A Helical Minibinder Against a MORN Repeat Protein

The starting design is a 92-residue helical minibinder with no reliably predicted placement on its target, a MORN repeat-containing protein from Corynebacterium.

Target sequence: MRGEIFYDSGELKYSGGTSIDPQTGDVYREGHGVEYYEDGTPKKVGVFQRRGLVYGCEFYPSGRLKSVATYNDPEDGAYYGPSYPVTGTFFDEEGQILHSGPFTISRSGIGWPRVVEPEGYGPLD

Starting binder: NKDDKKEFEKLKKEAQKYLKKIEEDGDEGDEEVDKKLDKIFKKMFLVAIKLLAGGEDAEQNLKIVQEVFKIFMKAVELKAKKKKKKKKKKKK

Predicted structure:
């Protein structure tokens, strides 16, 4: 099923594959699609599950490629936070490779896991 | 790496074949075509990741990643156009 998800502002947030939770009626991401920044530029492109990417690309607000990665297993029932990258390539805004290979994730502390390597990747969302 | 570039070109041609079918037929929610495209894109992204990890010919490999992005975006755009056309029909 194809669908759209919107920011609270009314701007398009996601366009692509979706499903409907039969118990809540909530629309959630499932399949290939694009997530956008509020200004309409692509933010994430790939295959999604409810919590985020399964594999694909991320972009900076400038439109420059940020990453190409595979993400954690969507069938991992022990984890219900935002999806996180497992292996891939991370770029700076000039297009230089900053990291290529496994990502290191810290699950310690309160809140969602953090990417500790590569440094500068930023928070999960 | 030469084998990975060859695999990428094979996957690209295959993806373009299904995109052309969607464009021509107006693919009326054919779930099998969508599933095949999803598998192809998964493989294309995996091959692109392997090419970038290899580190050689970085400029060429980055162009390959950008090409995957362009092809994937076209697939999304084609599906979005079909949805807008359906919504206009229902409004009228």
């Amino acid at each position: 099923m194809r669908g759209e998800i919107f920011y609270d502002s009314g701007e398009l947030k996601y366009s692509g594959g979706t499903s409907i939770d039969p118990q809540t009626g909530d629309v959630y991401r499932e399949g290939h699609g694009v997530e956008y920044y509020e200004d309409g530029t692509p933010k994430k492109v790939g295959v999604f599950q409810r919590r985020g990417l399964v594999y694909g690309c991320e972009f900076y607000p400038s439109g420059r490629l940020k990453s190409v990665a595979t993400y954690n297993d969507p069938e991992d029932g022990a984890y219900y936070g935002p999806s996180y990258p497992v292996t891939g390539t991370f770029f700076d805004e000039e297009g230089q490779i900053l990291h290529s290979g496994p990502f290191t994730i810290s699950r310690s502390g309160i809140g969602w896991p953090r990417v500790v390597e590569p440094e500068g990747y930023g928070p999960l969302d | 790496n030469k084998d990975d570039k060859k695999e990428f070109e094979k996957l690209k041609k295959e993806a373009q074949k299904y995109l052309k079918k969607i464009e021509e037929d107006g693919d009326e929610g054919d779930e099998e075509v969508d599933k095949k495209l999803d598998k192809i894109f998964k493989k294309m992204f995996l091959v692109a990741i392997k090419l970038l990890a290899g580190g050689e010919d970085a400029e060429q490999n980055l162009k390959i990643v950008q090409e995957v992005f362009k092809i994937f975006m076209k697939a999304v755009e084609l599906k979005a156009k079909k949805k807008k056309k359906k919504k206009k029909k229902k409004k009228k």

All structures, and all verdicts on whether binding strengthens, weakens or holds, are computed rather than measured. Each mutation is made in the binder and compared with the working design, the best so far.

The first design carries D38→F in helix 2, where the aspartate has no defined partner. Predicted binding drops. The binder still lacks a settled placement, so contacts cannot explain why.

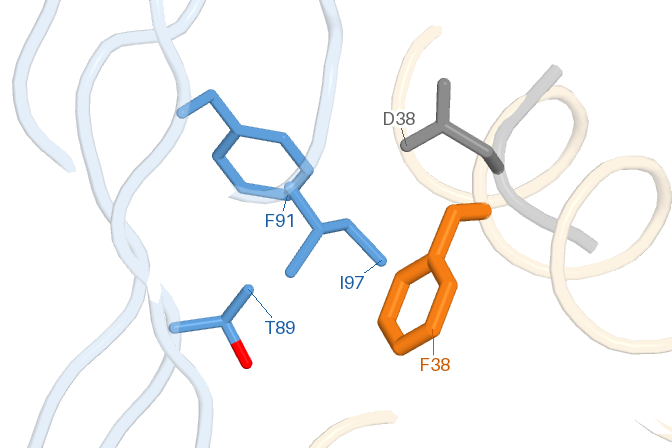
D38→F near target T89, F91 and I97, with the old binder overlaid on the new pose (old side chain gray, new orange, target residues blue). The close-ups each come from a single predicted structure, whose polar contacts are dashed; the text follows the consensus of the predictions, so the two can differ.

K50→E reverses a helix 2 charge that likewise has no assigned partner. On this target it is a probable wash in the model. Placement stays uncertain, and the starting design is retained.

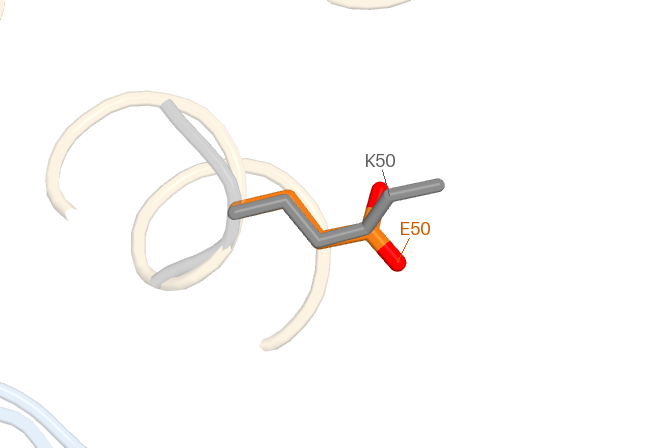
K50→E, with no target residue near enough to draw.

N1→S/K42→D/I49→M changes the amino terminus and two helix 2 residues, none with defined contacts. Introducing these mutations greatly increases predicted affinity, and this becomes the working design. Helices 2 and 3 now lie against the target's strands. D42 hydrogen-bonds to target H32 and Y55, while M49 rests on target V68, A69, T87 and G88. S1 makes no lasting contact. Aspartate plausibly supplies a polar anchor and methionine a pliable nonpolar surface, though their contributions cannot be separated.

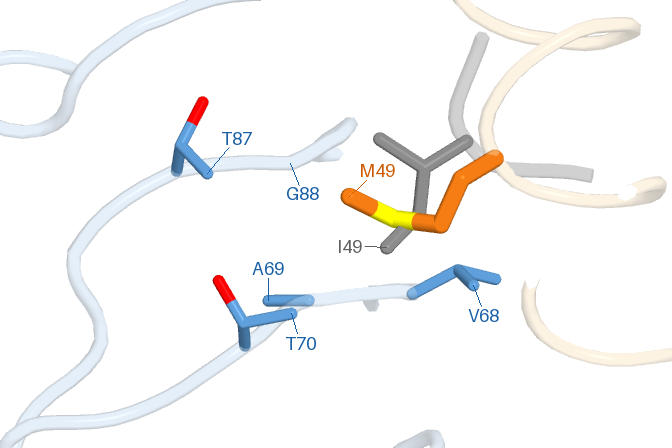
I49→M beside target V68, A69, T70, T87 and G88.

A53→S adds a hydroxyl to a residue that grazes target T89 and S100. Bearing it, the binder is predicted to bind less strongly. Serine brushes only S100, and the binder's phenylalanines rearrange their contacts. The hydroxyl may lose water without gaining a hydrogen bond.

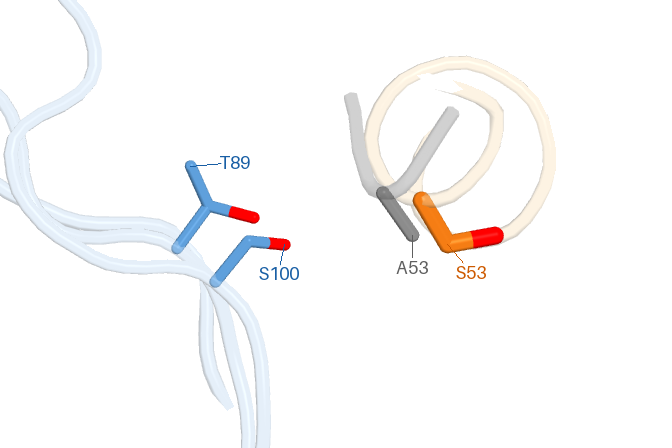
A53→S beside target T89 and S100.

K79→E replaces a helix 3 lysine that lies against target R2 despite their shared positive charge. The model expects diminished binding. Glutamate scarcely reaches R2 and forms no salt bridge, so the reversal may sacrifice packing for little electrostatic return.

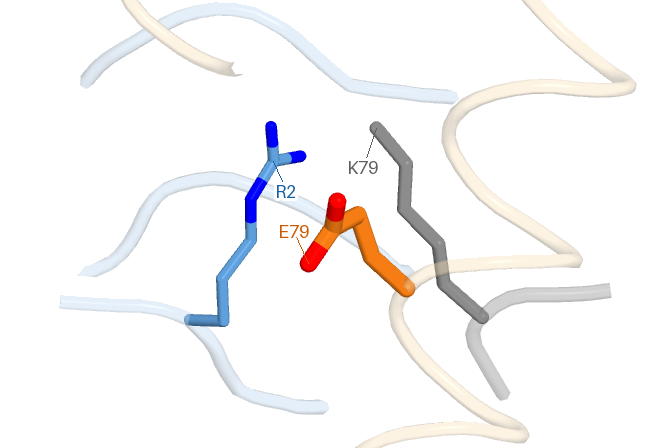
K79→E beside target R2.

The next design carries F45→V/Q66→Y/K83→D. F45 covers target Y55, G56, V68, A69 and T70, Q66 hydrogen-bonds to the backbone of target L65, and K83 pairs with target E4. The predicted consequence is greatly weakened binding. Y66 preserves the backbone bond and D83 finds a salt bridge with target R2, but V45 retains only Y55. Lost aromatic coverage is the likeliest cause, though it is not tested alone.

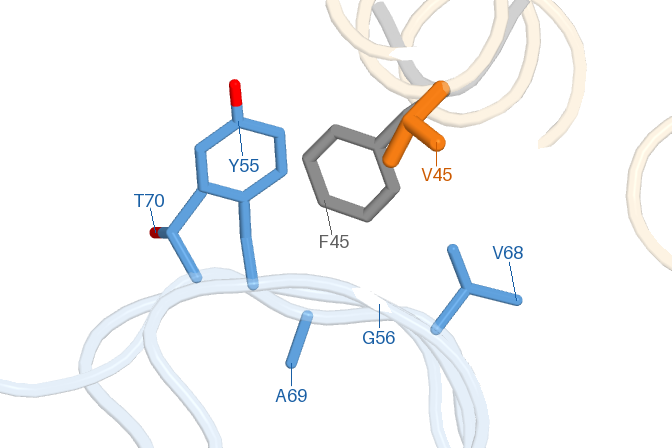
F45→V beside target Y55, G56, V68, A69 and T70.

F41→M/F45→V/V76→H alters F45 together with F41, which touches target H32, V45, G46 and Y55, and V76, which touches target S15 and V34. Predicted binding drops steeply. No reliable placement remains, perhaps because two rings disappear while a nonpolar contact turns polar.

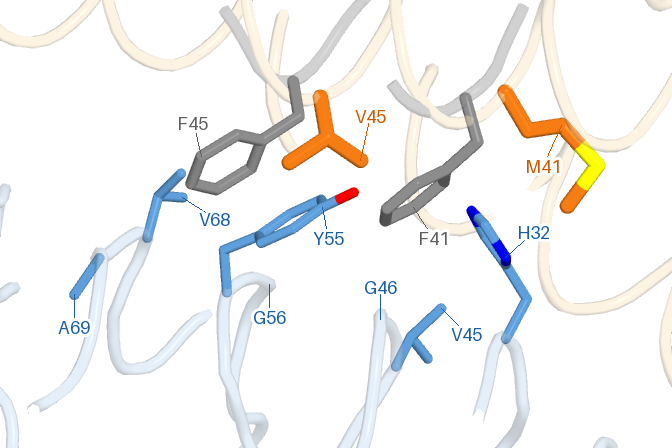
F45→V and F41→M, overlaid on the earlier pose, near target H32, V45, Y55 and V68.

L62→F/V65→M/K79→W enlarges three helix 3 residues. L62 meets target L65, F91 and G95, V65 skims target L65 and V68, and K79 adjoins target R2. The computed verdict is a probable severe impairment. F62 and W79 keep the same partners and M65 presses on target C57, L65 and V68, but the whole binder shifts. The combined bulk may prevent its earlier fit.

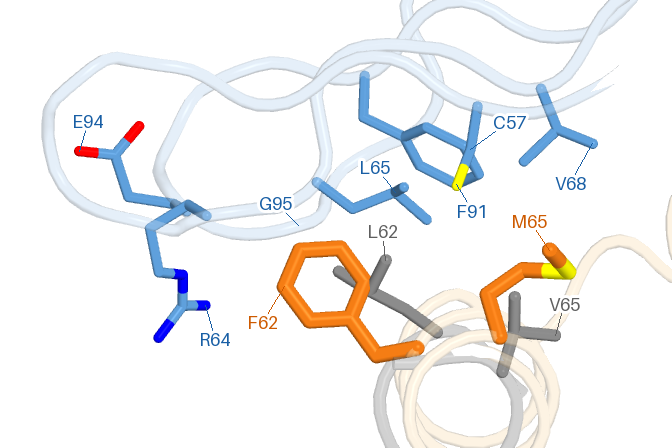
L62→F and V65→M near target C57, L65, V68, F91 and G95.

D38→T changes a residue that now rests on target H32 and hydrogen-bonds to it through the binder's backbone. Introducing threonine decreases predicted affinity. It still touches H32, but the bond disappears, as does that between Q66 and target L65. The side chain apparently influences how the backbone meets the target.

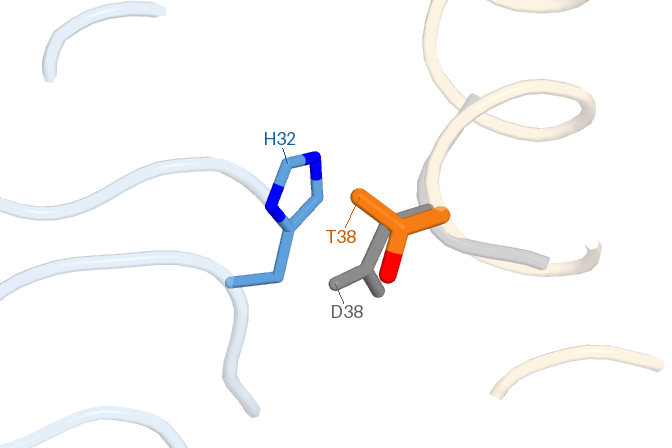
D38→T beside target H32.

D42→E/Q66→T/F69→A alters the residues bonded to target H32, Y55 and L65, plus a ring lying on target C57. Bearing these mutations, the binder is expected to bind far less strongly. E42 touches Y55 without either hydrogen bond, T66 loses steady contact, and A69 meets target F59. The missing bonds are a plausible cause, with glutamate perhaps too long for aspartate's site.

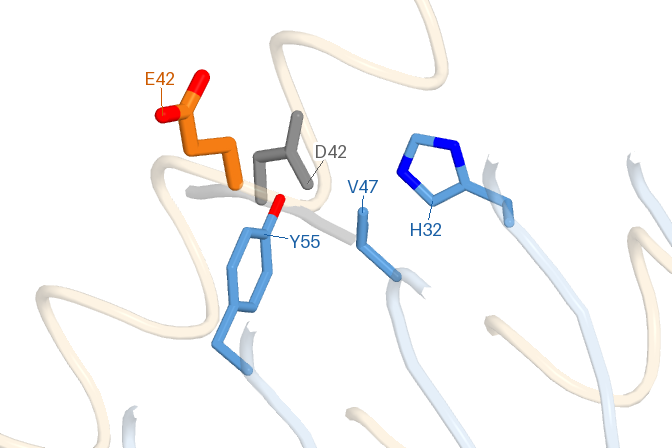
D42→E beside target H32, V47 and Y55.

D42→Y changes only the aspartate bonded to target H32 and Y55. The model expects greatly diminished binding and can no longer place the binder reliably. Together with the glutamate design, this suggests that the site needs a short carboxylate.

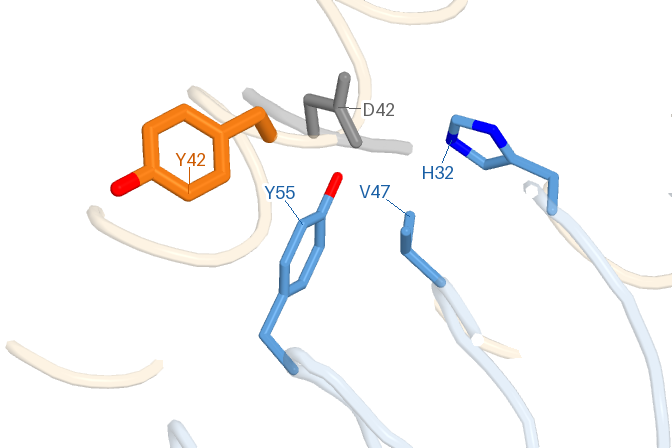
D42→Y beside target H32, V47 and Y55.

F41→G/A53→V/L62→W removes the ring beside target H32 and Y55 and enlarges the residues near target T89 and F91. The predicted consequence is much weaker binding. The complex loses its defined arrangement. Glycine may loosen helix 2 while the larger side chains crowd the interface.

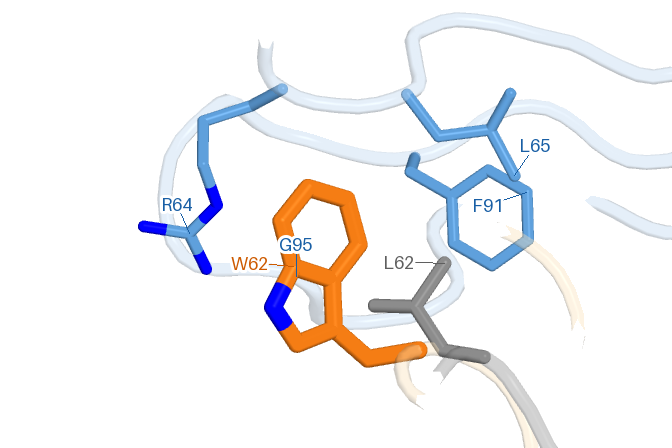
L62→W, overlaid on the earlier pose, near target R64, L65, F91 and G95.

F45→Y/M49→V/V76→L changes two residues sharing target V68 and A69, along with the valine on target S15 and V34. Predicted binding drops sharply. With no dependable placement, there are no contacts to show which of these seemingly mild mutations matters.

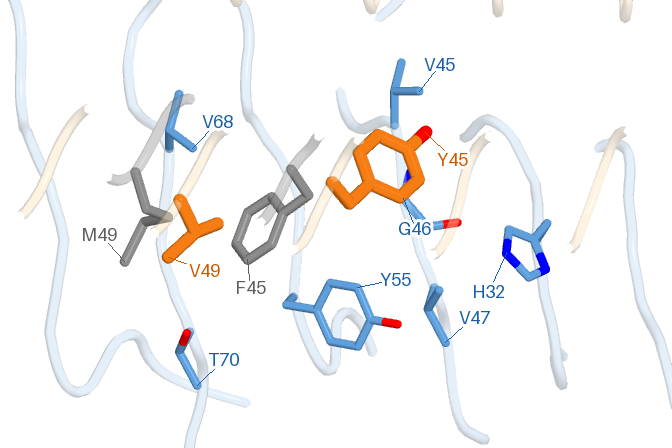
F45→Y and M49→V near target H32, V45, Y55, V68 and T70.

F69→V shrinks the helix 3 residue on target C57. In the model it is a probable improvement, and it joins the working design. V69 meets target F59, V65 settles onto target L65 and V68, and M49 reaches target T70, while F41 leaves target H32, V45 and G46. The smaller side chain seems to let its neighbors seat better. Alanine here accompanied similar gains in contact, so the other mutations in that design may have masked a benefit.

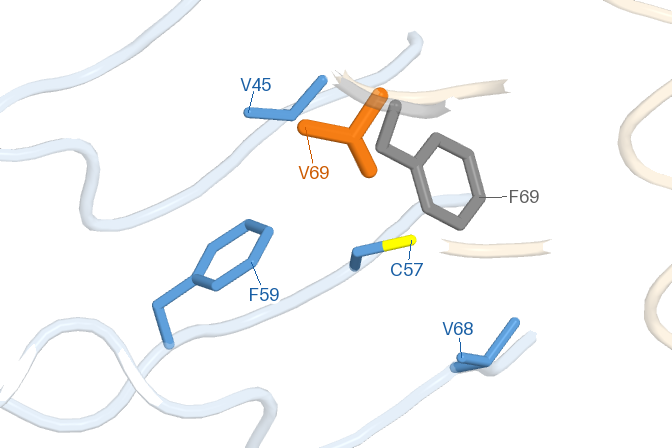
F69→V beside target V45, C57, F59 and V68.

D38→F is now made in this working design, where residue 38 has its backbone bond to target H32. Introducing it greatly decreases predicted affinity. Like threonine, phenylalanine touches H32 without the bond, supporting the inference that aspartate favors the necessary geometry.

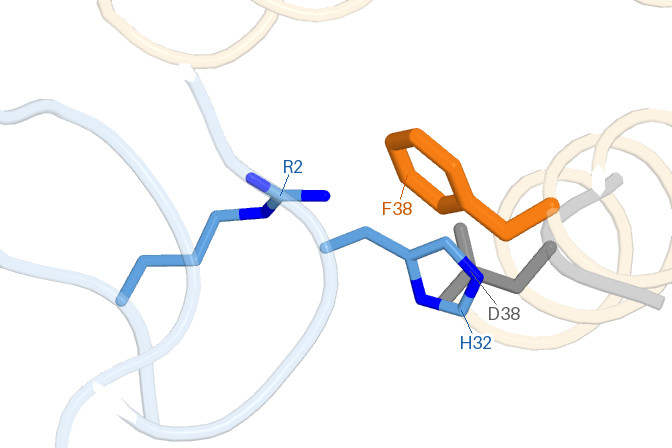
D38→F beside target R2 and H32.

F45→V/M49→Q/K79→M changes the ring on target Y55, G56 and V68, the methionine on target A69 and T70, and the lysine beside target R2. Bearing these mutations, the binder is predicted to bind far less strongly. Its placement becomes uncertain, plausibly because neighboring nonpolar contacts shrink or turn polar together.

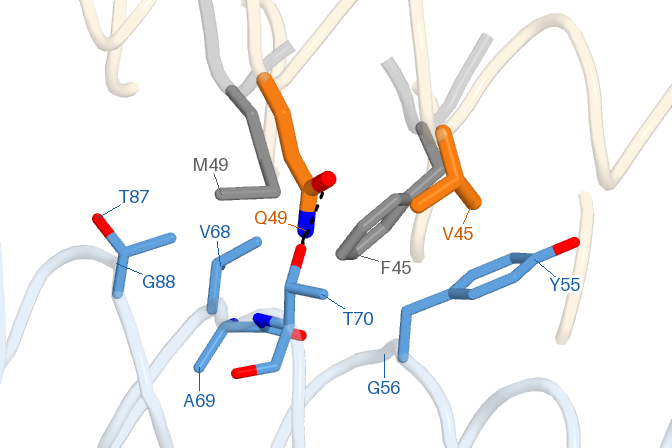
M49→Q and F45→V near target Y55, G56, V68, A69 and T70.

V76→I adds one carbon against target S15 and V34. The model expects essentially unaltered binding. Isoleucine keeps both partners, suggesting a little spare room, and the working design retains valine.

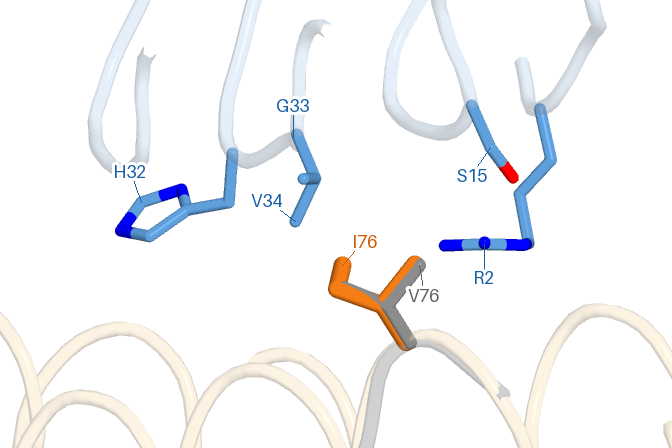
V76→I near target S15, H32, G33 and V34.

The best design overall carries N1→S/K42→D/I49→M/F69→V. It has a confidently modelled interface and is predicted to bind far better than the start.

Final binder: SKDDKKEFEKLKKEAQKYLKKIEEDGDEGDEEVDKKLDKIFDKMFLVAMKLLAGGEDAEQNLKIVQEVVKIFMKAVELKAKKKKKKKKKKKK

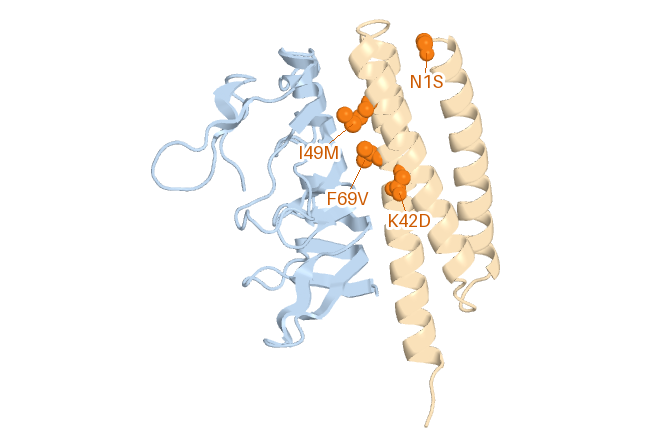
The final complex, with the target pale blue, the binder pale orange and side chains differing from the start as orange spheres.

The predictions favor a largely nonpolar two-helix face with a precise polar anchor: aspartate at binder position 42 for target H32 and Y55, and aspartate at 38, whose backbone also bonds to H32. Along helix 2, they favor phenylalanine at 45 and methionine at 49, although both were changed only alongside other residues. Beyond these, L52 covers target V68, T89 and F91.

On helix 3, the predictions favor modest aliphatic side chains: L62 and V65 around target L65, V69 against target F59, and valine or isoleucine at 76. Binder F72 and M73, never mutated, cover target V34 and V45, while K79 lies against target R2 and K83 bonds to its backbone. The predictions discourage replacing either aspartate, shrinking F45, putting serine at 53, enlarging several helix 3 residues together, and reversing the charge of K79 merely because an arginine is nearby.